# Reading an antibody interface with a MIP18 family-like protein

The target is a MIP18 family-like domain-containing protein from Companilactobacillus, and the sequence used here may be a single domain of it. The site of interest combines loops with parts of the neighboring helices.

Target sequence: MSTNEIKQVLSTIIDPDMEIDIVNLGLIYNIELSDTICKITMTMPTRSCQYGESIVDKIKKTIENLDGVTQCNINLVWTPAWTKEKMTKLARLSLGM

Starting antibody Fv: VH: QVQLVQSGAEVKKPGSSVKVSCKASGYTFTNFAISWVRQAPGQGLEYLGYIFPRHGYTNYNDKFKGRVTITADKSTSTAYMELSSLRSEDTAVYYCARLLLGGGKTQKAVWGQGTMVTVSS VL: DVVMTQSPLSLPVTLGQPASISCRSSQSVYHQFLGNRLYWFQQRPGQSPRRLIYKASNRDSGVPDRFSGSGSGTDFTLKISRVEAEDVGVYYCMQLRYNPRTFGQGTKLEIK

Predicted starting complex, target first:
């Protein structure tokens, strides 16, 4: 299992408010895989995001179901703050930006 | 250039199912959601749901939950909407649409031509 | 569900005169990152719908500049500065802020 494979799996997880995947939205800051333990450093668009807890839970469950991952630790951070500029070109195209 | 071409009209009996296809061309199919909308004769537009083909994520109108299934085949750039347990009130034109969140020179909202589904006993 | 209410439902207009269609939502459709999640569609007789306006006020490519959208939050307006014969049809607003996405009832524009 590689970090690129984990990133591709993360790209299947949709932010239900923005209706774009969390990778293209720019919410994933870093992915570390050490042995079978995955650490994902990420943010949300705001601290008060209504869907934040459910997205974090979905990421954890999805990654922990992968062969070669026994534990996924989510490090939710607020620095650097997320801005619209963190979105990929594809996300901007899909959202009309 | 961007086109959504739907399958032909269907006549169905109550209790049966219908599956409408929507073939996309002229753009990267996996980059945009496909929505399904219907219109009963002489009535307004009613939203059914959408699929994002890249990962198969769907969102359905709860009114139709349990009867509507929306799928996509990336290899053929085709979306499908299946409606089960048909009733006479399901008689409508069914549209697929690429409903973009925004616009631009290369980003057009596009609708299929519509598929008439008639449910009669 | 967010209820979208259009008025009037029937709009007879003299050629060359302005037309105005109101759309109100039961709750704000404004998104802090995406703006007003509101579209306007035109459906000419016998045709598929066509998007005219996105984000409440932006014209799609190829839409004549006599069409304009305005408003925010819960109150939105589509205006046609000078109605032409080709403008006959039904106009719908649609919100995309909340699921399910919902349409207004439609406004039938006719020439009289």
């Amino acid at each position: 299992m590689s970090t690129n494979e984990i990133k591709q799996v993360l790209s299947t997880i949709i932010d239900p408010d923005m209706e774009i995947d969390i990778v293209n939205l720019g919410l994933i800051y870093n992915i570390e895989l050490s042995d079978t333990i995955c650490k994902i450093t990420m943010t949300m668009p705001t601290r008060s995001c209504q869907y934040g807890e459910s997205i974090v839970d979905k990421i954890k469950k999805t990654i922990e179901n992968l062969d070669g991952v026994t534990q996924c630790n989510i490090n939710l951070v607020w620095t650097p703050a997320w801005t619209k500029e963190k979105m990929t070109k594809l996300a901007r195209l899909s959202l009309g930006m | 250039q961007v086109q959504l071409v739907q399958s032909g009209a269907e006549v169905k009996k109550p209790g049966s199912s219908v599956k409408v296809s929507c073939k996309a061309s002229g753009y990267t199919f996996t980059n945009f959601a496909i929505s399904w909308v219907r219109q009963a004769p002489g009535q307004g537009l009613e939203y059914l749901g959408y699929i994002f083909p890249r990962h198969g994520y769907t969102n359905y109108n709860d009114k139709f939950k349990g009867r509507v299934t929306i799928t996509a085949d990336k290899s053929t750039s085709t979306a499908y909407m299946e409606l089960s347990s048909l009733r006479s009130e399901d008689t409508a034109v069914y549209y697929c649409a690429r409903l973009l969140l925004g616009g631009g020179k290369t980003q057009k909202a596009v609708w299929g031509q519509g598929t008439m589904v008639t449910v009669s006993s | 569900d967010v209820v979208m209410t259009q008025s009037p439902l029937s709009l007879p207009v003299t050629l060359g005169q302005p037309a105005s269609i109101s759309c109100r939502s039961s709750q704000s459709v404004y998104h802090q990152f995406l703006g007003n999640r509101l579209y306007w569609f035109q459906q000419r007789p016998g045709q598929s719908p066509r998007r005219l306006i996105y984000k409440a006020s932006n014209r799609d490519s190829g839409v004549p500049d006599r069409f304009s959208g305005s408003g925010s939050g819960t109150d939105f307006t589509l205006k046609i500065s000078r109605v032409e014969a080709e403008d006959v049809g039904v106009y719908y607003c649609m919100q995309l802020r909340y699921n399910p996405r919902t349409f207004g009832q439609g406004t039938k524009l006719e020439i009289k």

Antibody residues carry the label HC (heavy chain) or LC (light chain), and unlabeled residues are the target's. Numbering is sequential along each chain and follows no antibody scheme. However plausible they look, all structures and binding effects here are computed, not measured.

Each design is made from, and compared with, the best one so far, called the baseline. The starting antibody cannot be placed reliably on the target, so its contacts are unknown.

## 1. HC Y50N, HC L101I and LC R37F

This design alters CDR-H2 with HC Y50N, CDR-H3 with HC L101I and CDR-L1 with LC R37F. Together, the substitutions are predicted to be harmful. The modelled complex remains uncertain, and the loss cannot be assigned to any one of them.

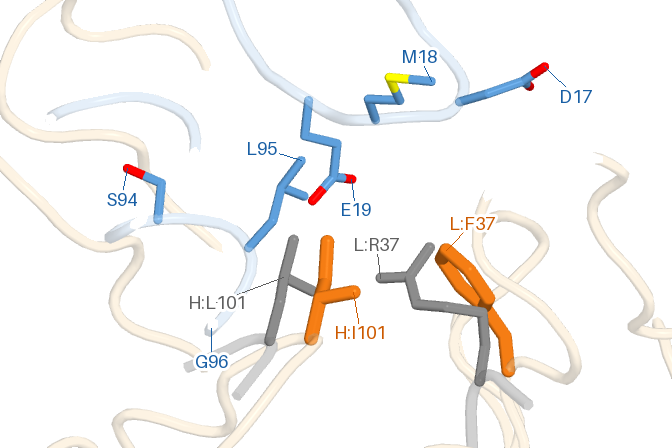
HC L101I and LC R37F near target D17, M18, E19 and S94 to G96, with old side chains gray, new ones orange and target residues blue. Throughout, dashed lines are the polar contacts of just the one model drawn; the text goes by what most predictions agree on, which may be fewer bonds.

## 2. HC R54V

HC R54V trades a long, positive CDR-H2 side chain for a short hydrophobic one. The trade is predicted to be harmless, but it brings no gain and is not kept. The valine finds no consistent partner on the target, which may explain why it matters so little.

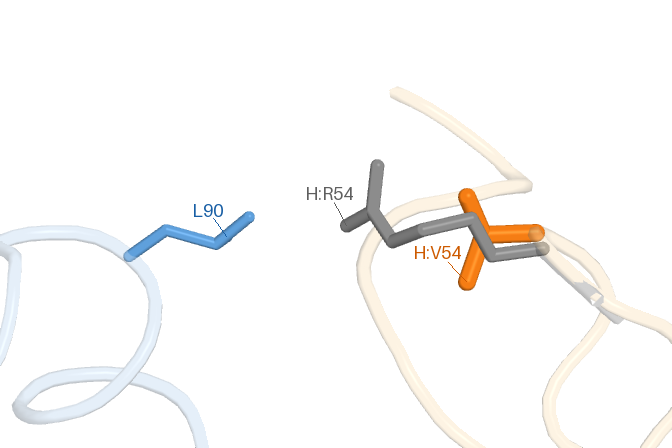
HC R54V with target L90.

## 3. HC N31Y

In CDR-H1, HC N31Y replaces a small amide with a large aromatic ring. The predicted effect is neutral, and the asparagine stays. The model is too uncertain to say where the ring lies.

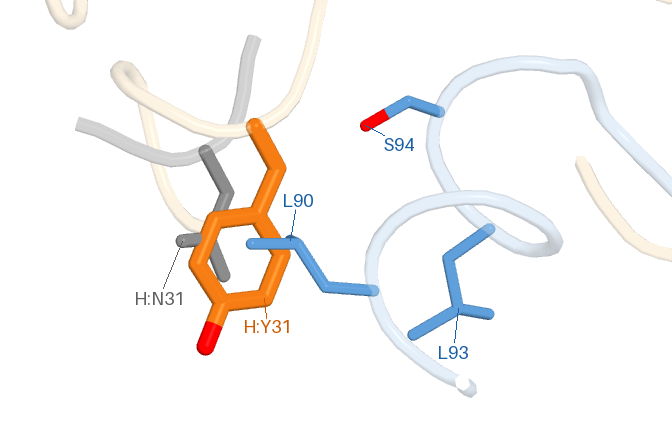
HC N31Y with target L90, L93 and S94.

## 4. LC Q32L

LC Q32L makes a polar CDR-L1 position hydrophobic. This is predicted to be harmful. Leucine lacks the hydrogen-bonding amide of glutamine, but there is no dependable structure to show whether that is the cause.

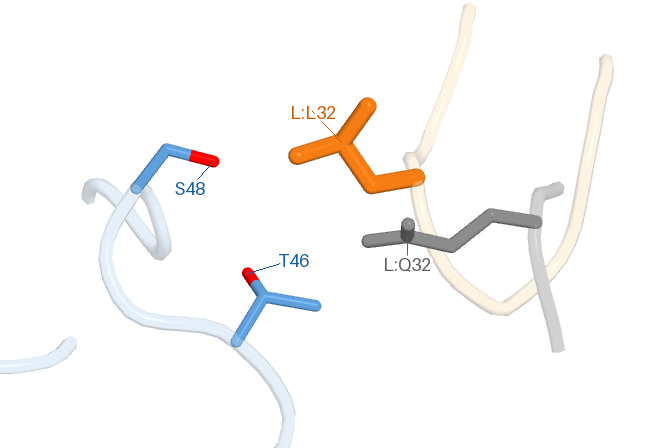
LC Q32L with target T46 and S48.

## 5. LC K55N, LC R97Y and LC R101K

LC K55N in CDR-L2 comes with LC R97Y and LC R101K in CDR-L3. The set is predicted to be harmful, and its contacts are unresolved. Losing positive charge could be costly against a site bearing the acidic D17 and E19, though no substitution is tested alone.

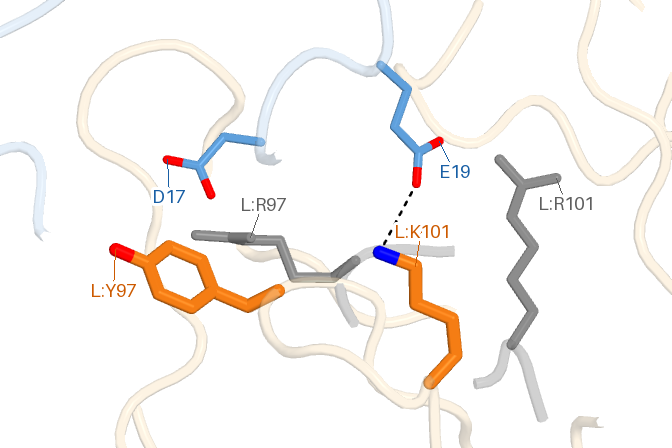
LC R97Y and LC R101K with target D17 and E19.

## 6. LC F33W

LC F33W enlarges an aromatic side chain in CDR-L1. The larger ring is predicted to be harmful, so the starting antibody remains the baseline. Excess bulk is a possible reason, but the placement is too doubtful to confirm it.

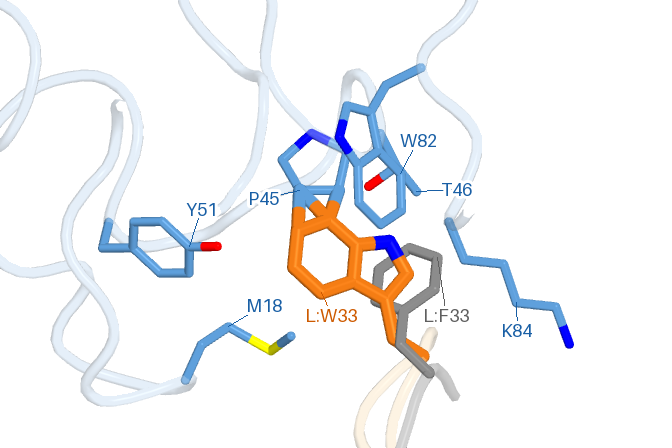
LC F33W with target M18, P45, T46, Y51 and W82.

## 7. HC H55Q

HC H55Q replaces a CDR-H2 histidine, whose contacts are unknown, with a flexible amide. The substitution is predicted to be helpful, and this design becomes the baseline.

The antibody now has an interpretable position, with the glutamine resting against target T12 and I14. Its slender side chain probably fits this partly polar, partly hydrophobic spot more easily than a rigid ring does.

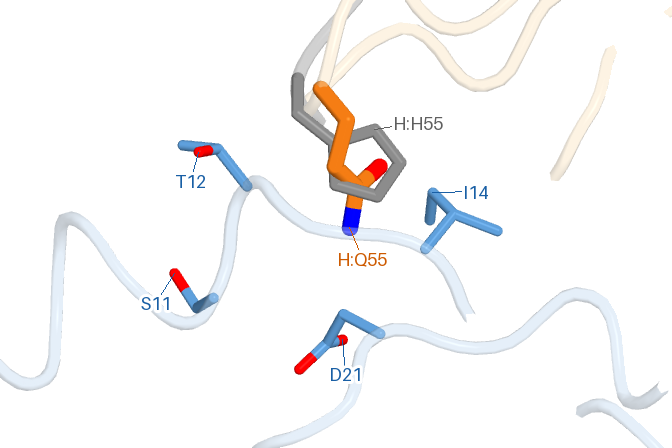
HC H55Q with target S11, T12, I14 and D21.

## 8. HC L101K

HC L101K puts a positive charge in CDR-H3, where the leucine only grazes target S94. It is predicted to be harmless, with no advantage, so leucine is retained.

The lysine lies against E19 and L95 and forms a salt bridge with E19, while HC Y50 also gains contact with E19. The cost of stripping water from the charges may cancel their attraction: a new salt bridge need not improve a design.

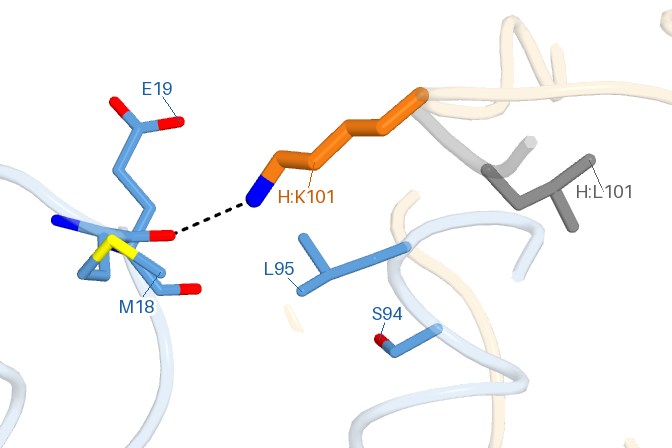
HC L101K with target M18, E19, S94 and L95.

## 9. HC F32Y, HC R54K and HC L100D

HC F32Y, HC R54K and HC L100D alter each of the heavy-chain CDRs. The original phenylalanine and leucine just brush target S94, and the arginine just reaches L90. The combination is predicted to be neutral and is set aside.

The tyrosine sits more closely against S94, as does HC L101. The lysine skims S11, and the aspartate remains at the fringe of S94. These positions seem peripheral in this baseline, although opposing effects could be cancelling.

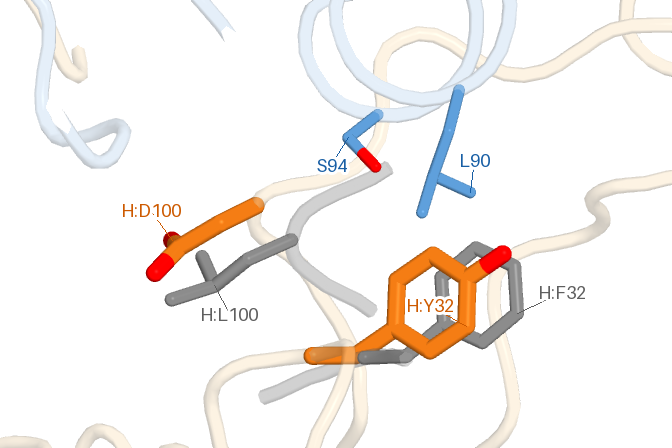
HC F32Y and HC L100D with target L90 and S94.

## 10. HC N31D

HC N31D adds a negative charge where the asparagine leans on target L90. The prediction is a harmless change, which leaves the baseline as it is. Aspartate has nearly the same shape and keeps the L90 contact, suggesting that charge matters little here.

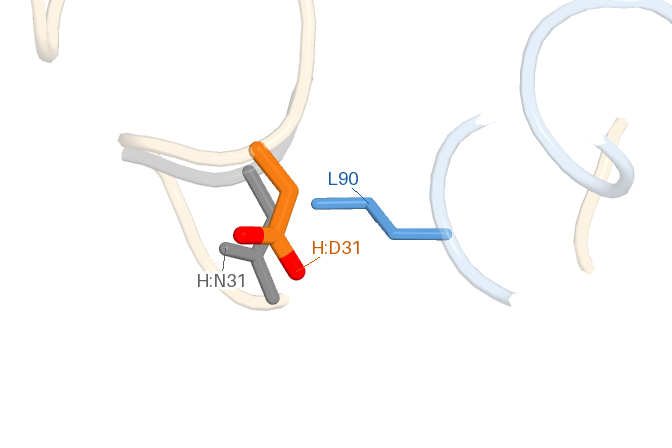
HC N31D with target L90.

## 11. HC F52L

HC F52L removes a CDR-H2 ring that lies against target E19. Leucine is predicted to be helpful, and it joins HC H55Q in the baseline.

The new side chain meets I14, a natural hydrophobic partner. Meanwhile HC Y50 settles against E19 and LC L34 against M97. The smaller residue plausibly lets the surrounding loops seat better.

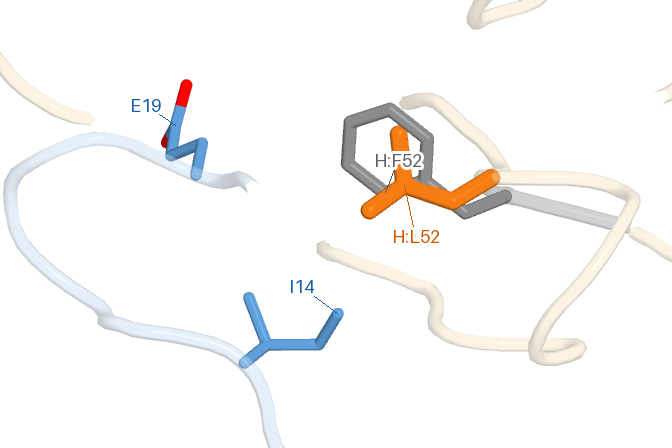
HC F52L with target I14 and E19.

## 12. HC Y57M

HC Y57M replaces a CDR-H2 tyrosine resting on target I14 with a flexible methionine. Predicted to be harmful, it is dropped.

Methionine still touches I14, and S94 gains packing from HC L101 and a backbone hydrogen bond with HC G102. However, HC Q55 loses a hydrogen bond to D21, HC Y50 its packing against E19, and LC L34 its contact with M97. The rigid ring may help hold this wider arrangement together.

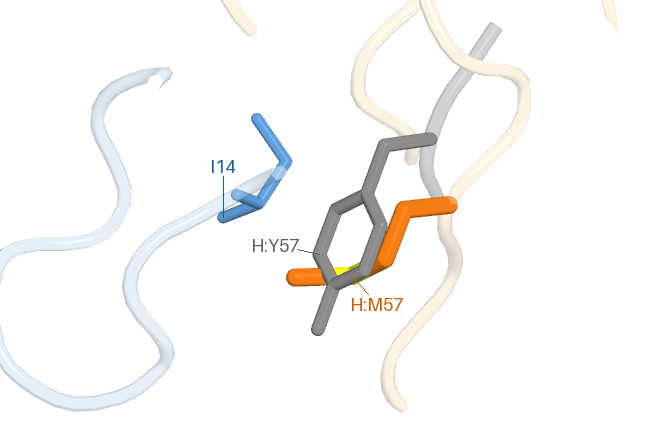
HC Y57M with target I14.

## 13. HC L52K

HC L52K introduces a charge where the leucine contacts target I14. The predicted effect is harmful, and leucine stays.

The lysine leaves I14 to lie along E19 and hydrogen-bond to its backbone. The packing of HC Y50 against E19 and of LC L34 against M97 disappears. As with phenylalanine, contact with E19 alone appears to be a poor replacement for a compact fit against I14.

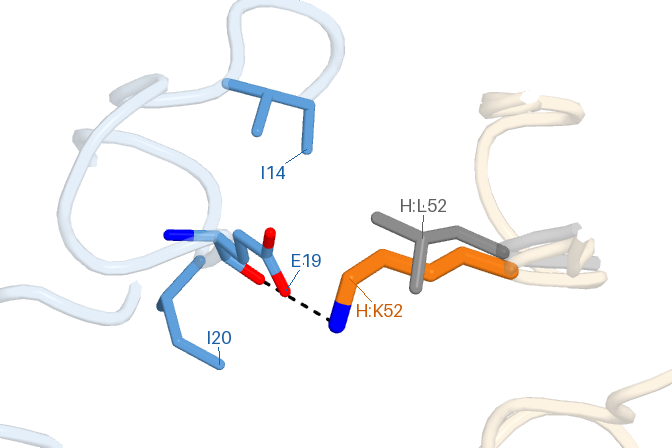
HC L52K with target I14, E19 and I20.

## 14. HC Q55N

HC Q55N shortens the side chain by one methylene. In the current baseline, the glutamine lies against target T12 and I14 and hydrogen-bonds to D21 and the S11 backbone. The shortening is predicted to be very harmful.

Asparagine keeps only the S11 bond, and the antibody shifts. Hydrogen bonds from HC Y50 to E19 and from LC K55 to the G96 backbone break, and LC L34 leaves M97. New contacts of HC L52 with E19, HC R54 with L90 and HC L101 with M18 do not compensate. Glutamine's length seems necessary to span S11 and D21.

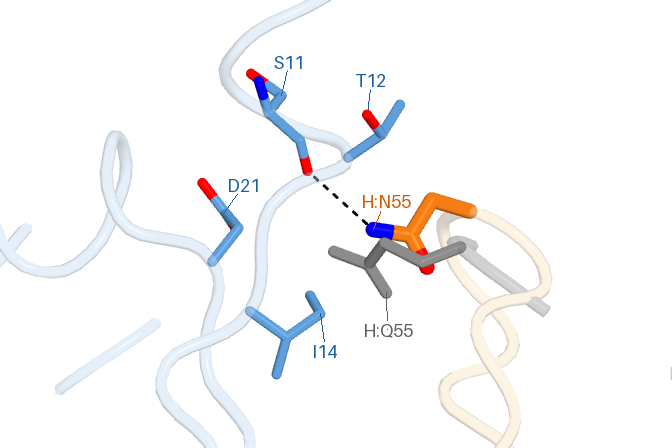
HC Q55N with target S11, T12, I14 and D21.

## 15. HC F32S, HC L52V and LC F33A

HC F32S, HC L52V and LC F33A all shrink side chains. Beforehand, HC F32 contacts target L93 and S94, HC L52 contacts I14, and LC F33 sits among M18, P45, T46 and W82. The combination is predicted to be helpful, and all three substitutions enter the baseline.

The antibody repositions. The serine hardly reaches S94 and the alanine retains only W82, but the valine touches both I14 and E19. HC A33 gains contact with E19 and HC R54 with L90, while HC Y50 moves its hydrogen bond from E19 to the P16 backbone. HC Q107 leaves L93, and LC H31 loses its hydrogen bond to D17.

Reduced bulk may allow a better overall fit despite these local losses, though no single substitution can take the credit.

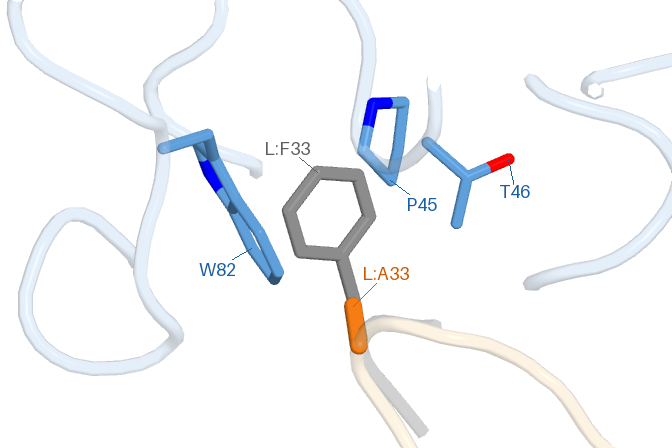
LC F33A with target P45, T46 and W82, the old antibody overlaid on the new pose.

## 16. HC S32F, HC V52L and HC L101K

HC S32F and HC V52L restore larger side chains, and HC L101K accompanies them. In the baseline, the serine grazes target S94, the valine contacts I14 and E19, and HC L101 rests on M18 and E19. This set is predicted to be harmful and is not adopted.

The phenylalanine meets S94, and HC L52 keeps I14 and E19. The lysine stretches across M18, E19, I20 and L95, hydrogen-bonding to the E19 backbone, and LC L34 gains L95. Yet HC N31 loses its backbone hydrogen bond to S94, HC A33 parts from E19, and HC Q55 from T12. The added bulk may disturb these neighbors, but the individual effects cannot be separated.

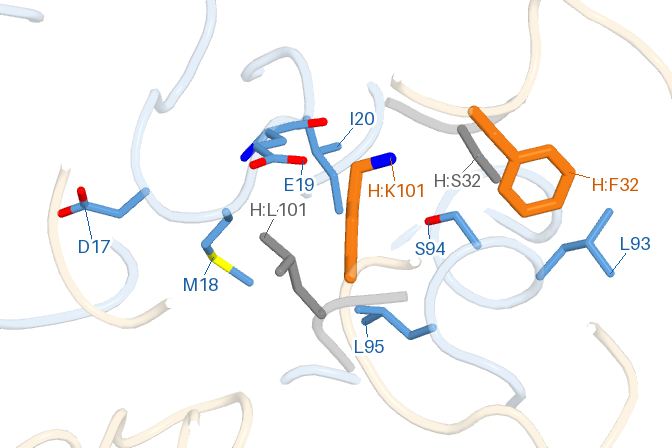
HC L101K and HC S32F with target D17 to I20 and L93 to L95.

## The resulting antibody

The best overall is design 15, which carries HC F32S, HC F52V, HC H55Q and LC F33A relative to the start. It is predicted to bind far better than the starting antibody, and its interface is modelled with moderate confidence.

Final sequence: VH: QVQLVQSGAEVKKPGSSVKVSCKASGYTFTNSAISWVRQAPGQGLEYLGYIVPRQGYTNYNDKFKGRVTITADKSTSTAYMELSSLRSEDTAVYYCARLLLGGGKTQKAVWGQGTMVTVSS VL: DVVMTQSPLSLPVTLGQPASISCRSSQSVYHQALGNRLYWFQQRPGQSPRRLIYKASNRDSGVPDRFSGSGSGTDFTLKISRVEAEDVGVYYCMQLRYNPRTFGQGTKLEIK

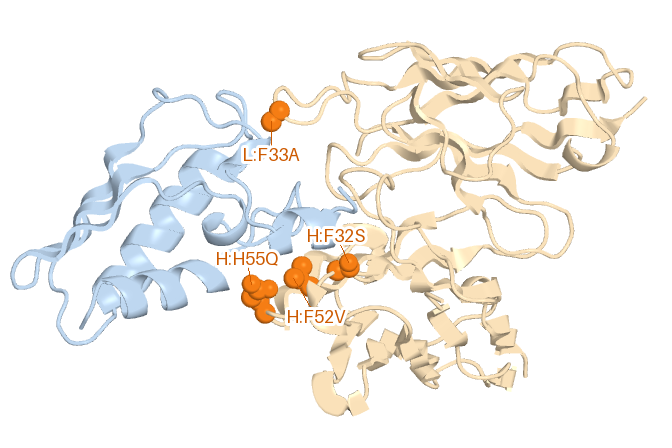
The whole final complex, with the target pale blue, the antibody pale orange and side chains that differ from the start as orange spheres.

## What this target wants from a binder

The clearest predicted preferences lie in CDR-H2, which faces the target stretch from S11 to D21. The predictions favor glutamine at HC 55, long and flexible enough to link the S11 backbone with D21 while lying against T12 and I14. They also favor a compact aliphatic residue at HC 52 against I14, and tyrosine over methionine at HC 57, where the ring covers I14 and P16.

In the final model, positive side chains meet the acidic loop: LC R97 forms a salt bridge with D17, and LC R101 with E19. HC Y50 and HC L101 add packing around E19. In CDR-H3, HC G102, HC G103 and HC K105 hydrogen-bond backbone to backbone with the L95 and G96 segment, while CDR-L1 touches M18, T46 and W82. These roles rest mainly on the structure, since few are tested singly.

Small residues at HC 32 and LC 33 are favored as part of a group, and HC 31 and HC 54 tolerate the substitutions tried. The predictions argue against shortening HC 55, placing lysine at HC 52, putting leucine at LC 32 or tryptophan at LC 33, and, more tentatively, removing positive charge from the light chain. Throughout, they favor side chains that fit alongside their neighbors over those that merely add contacts of their own.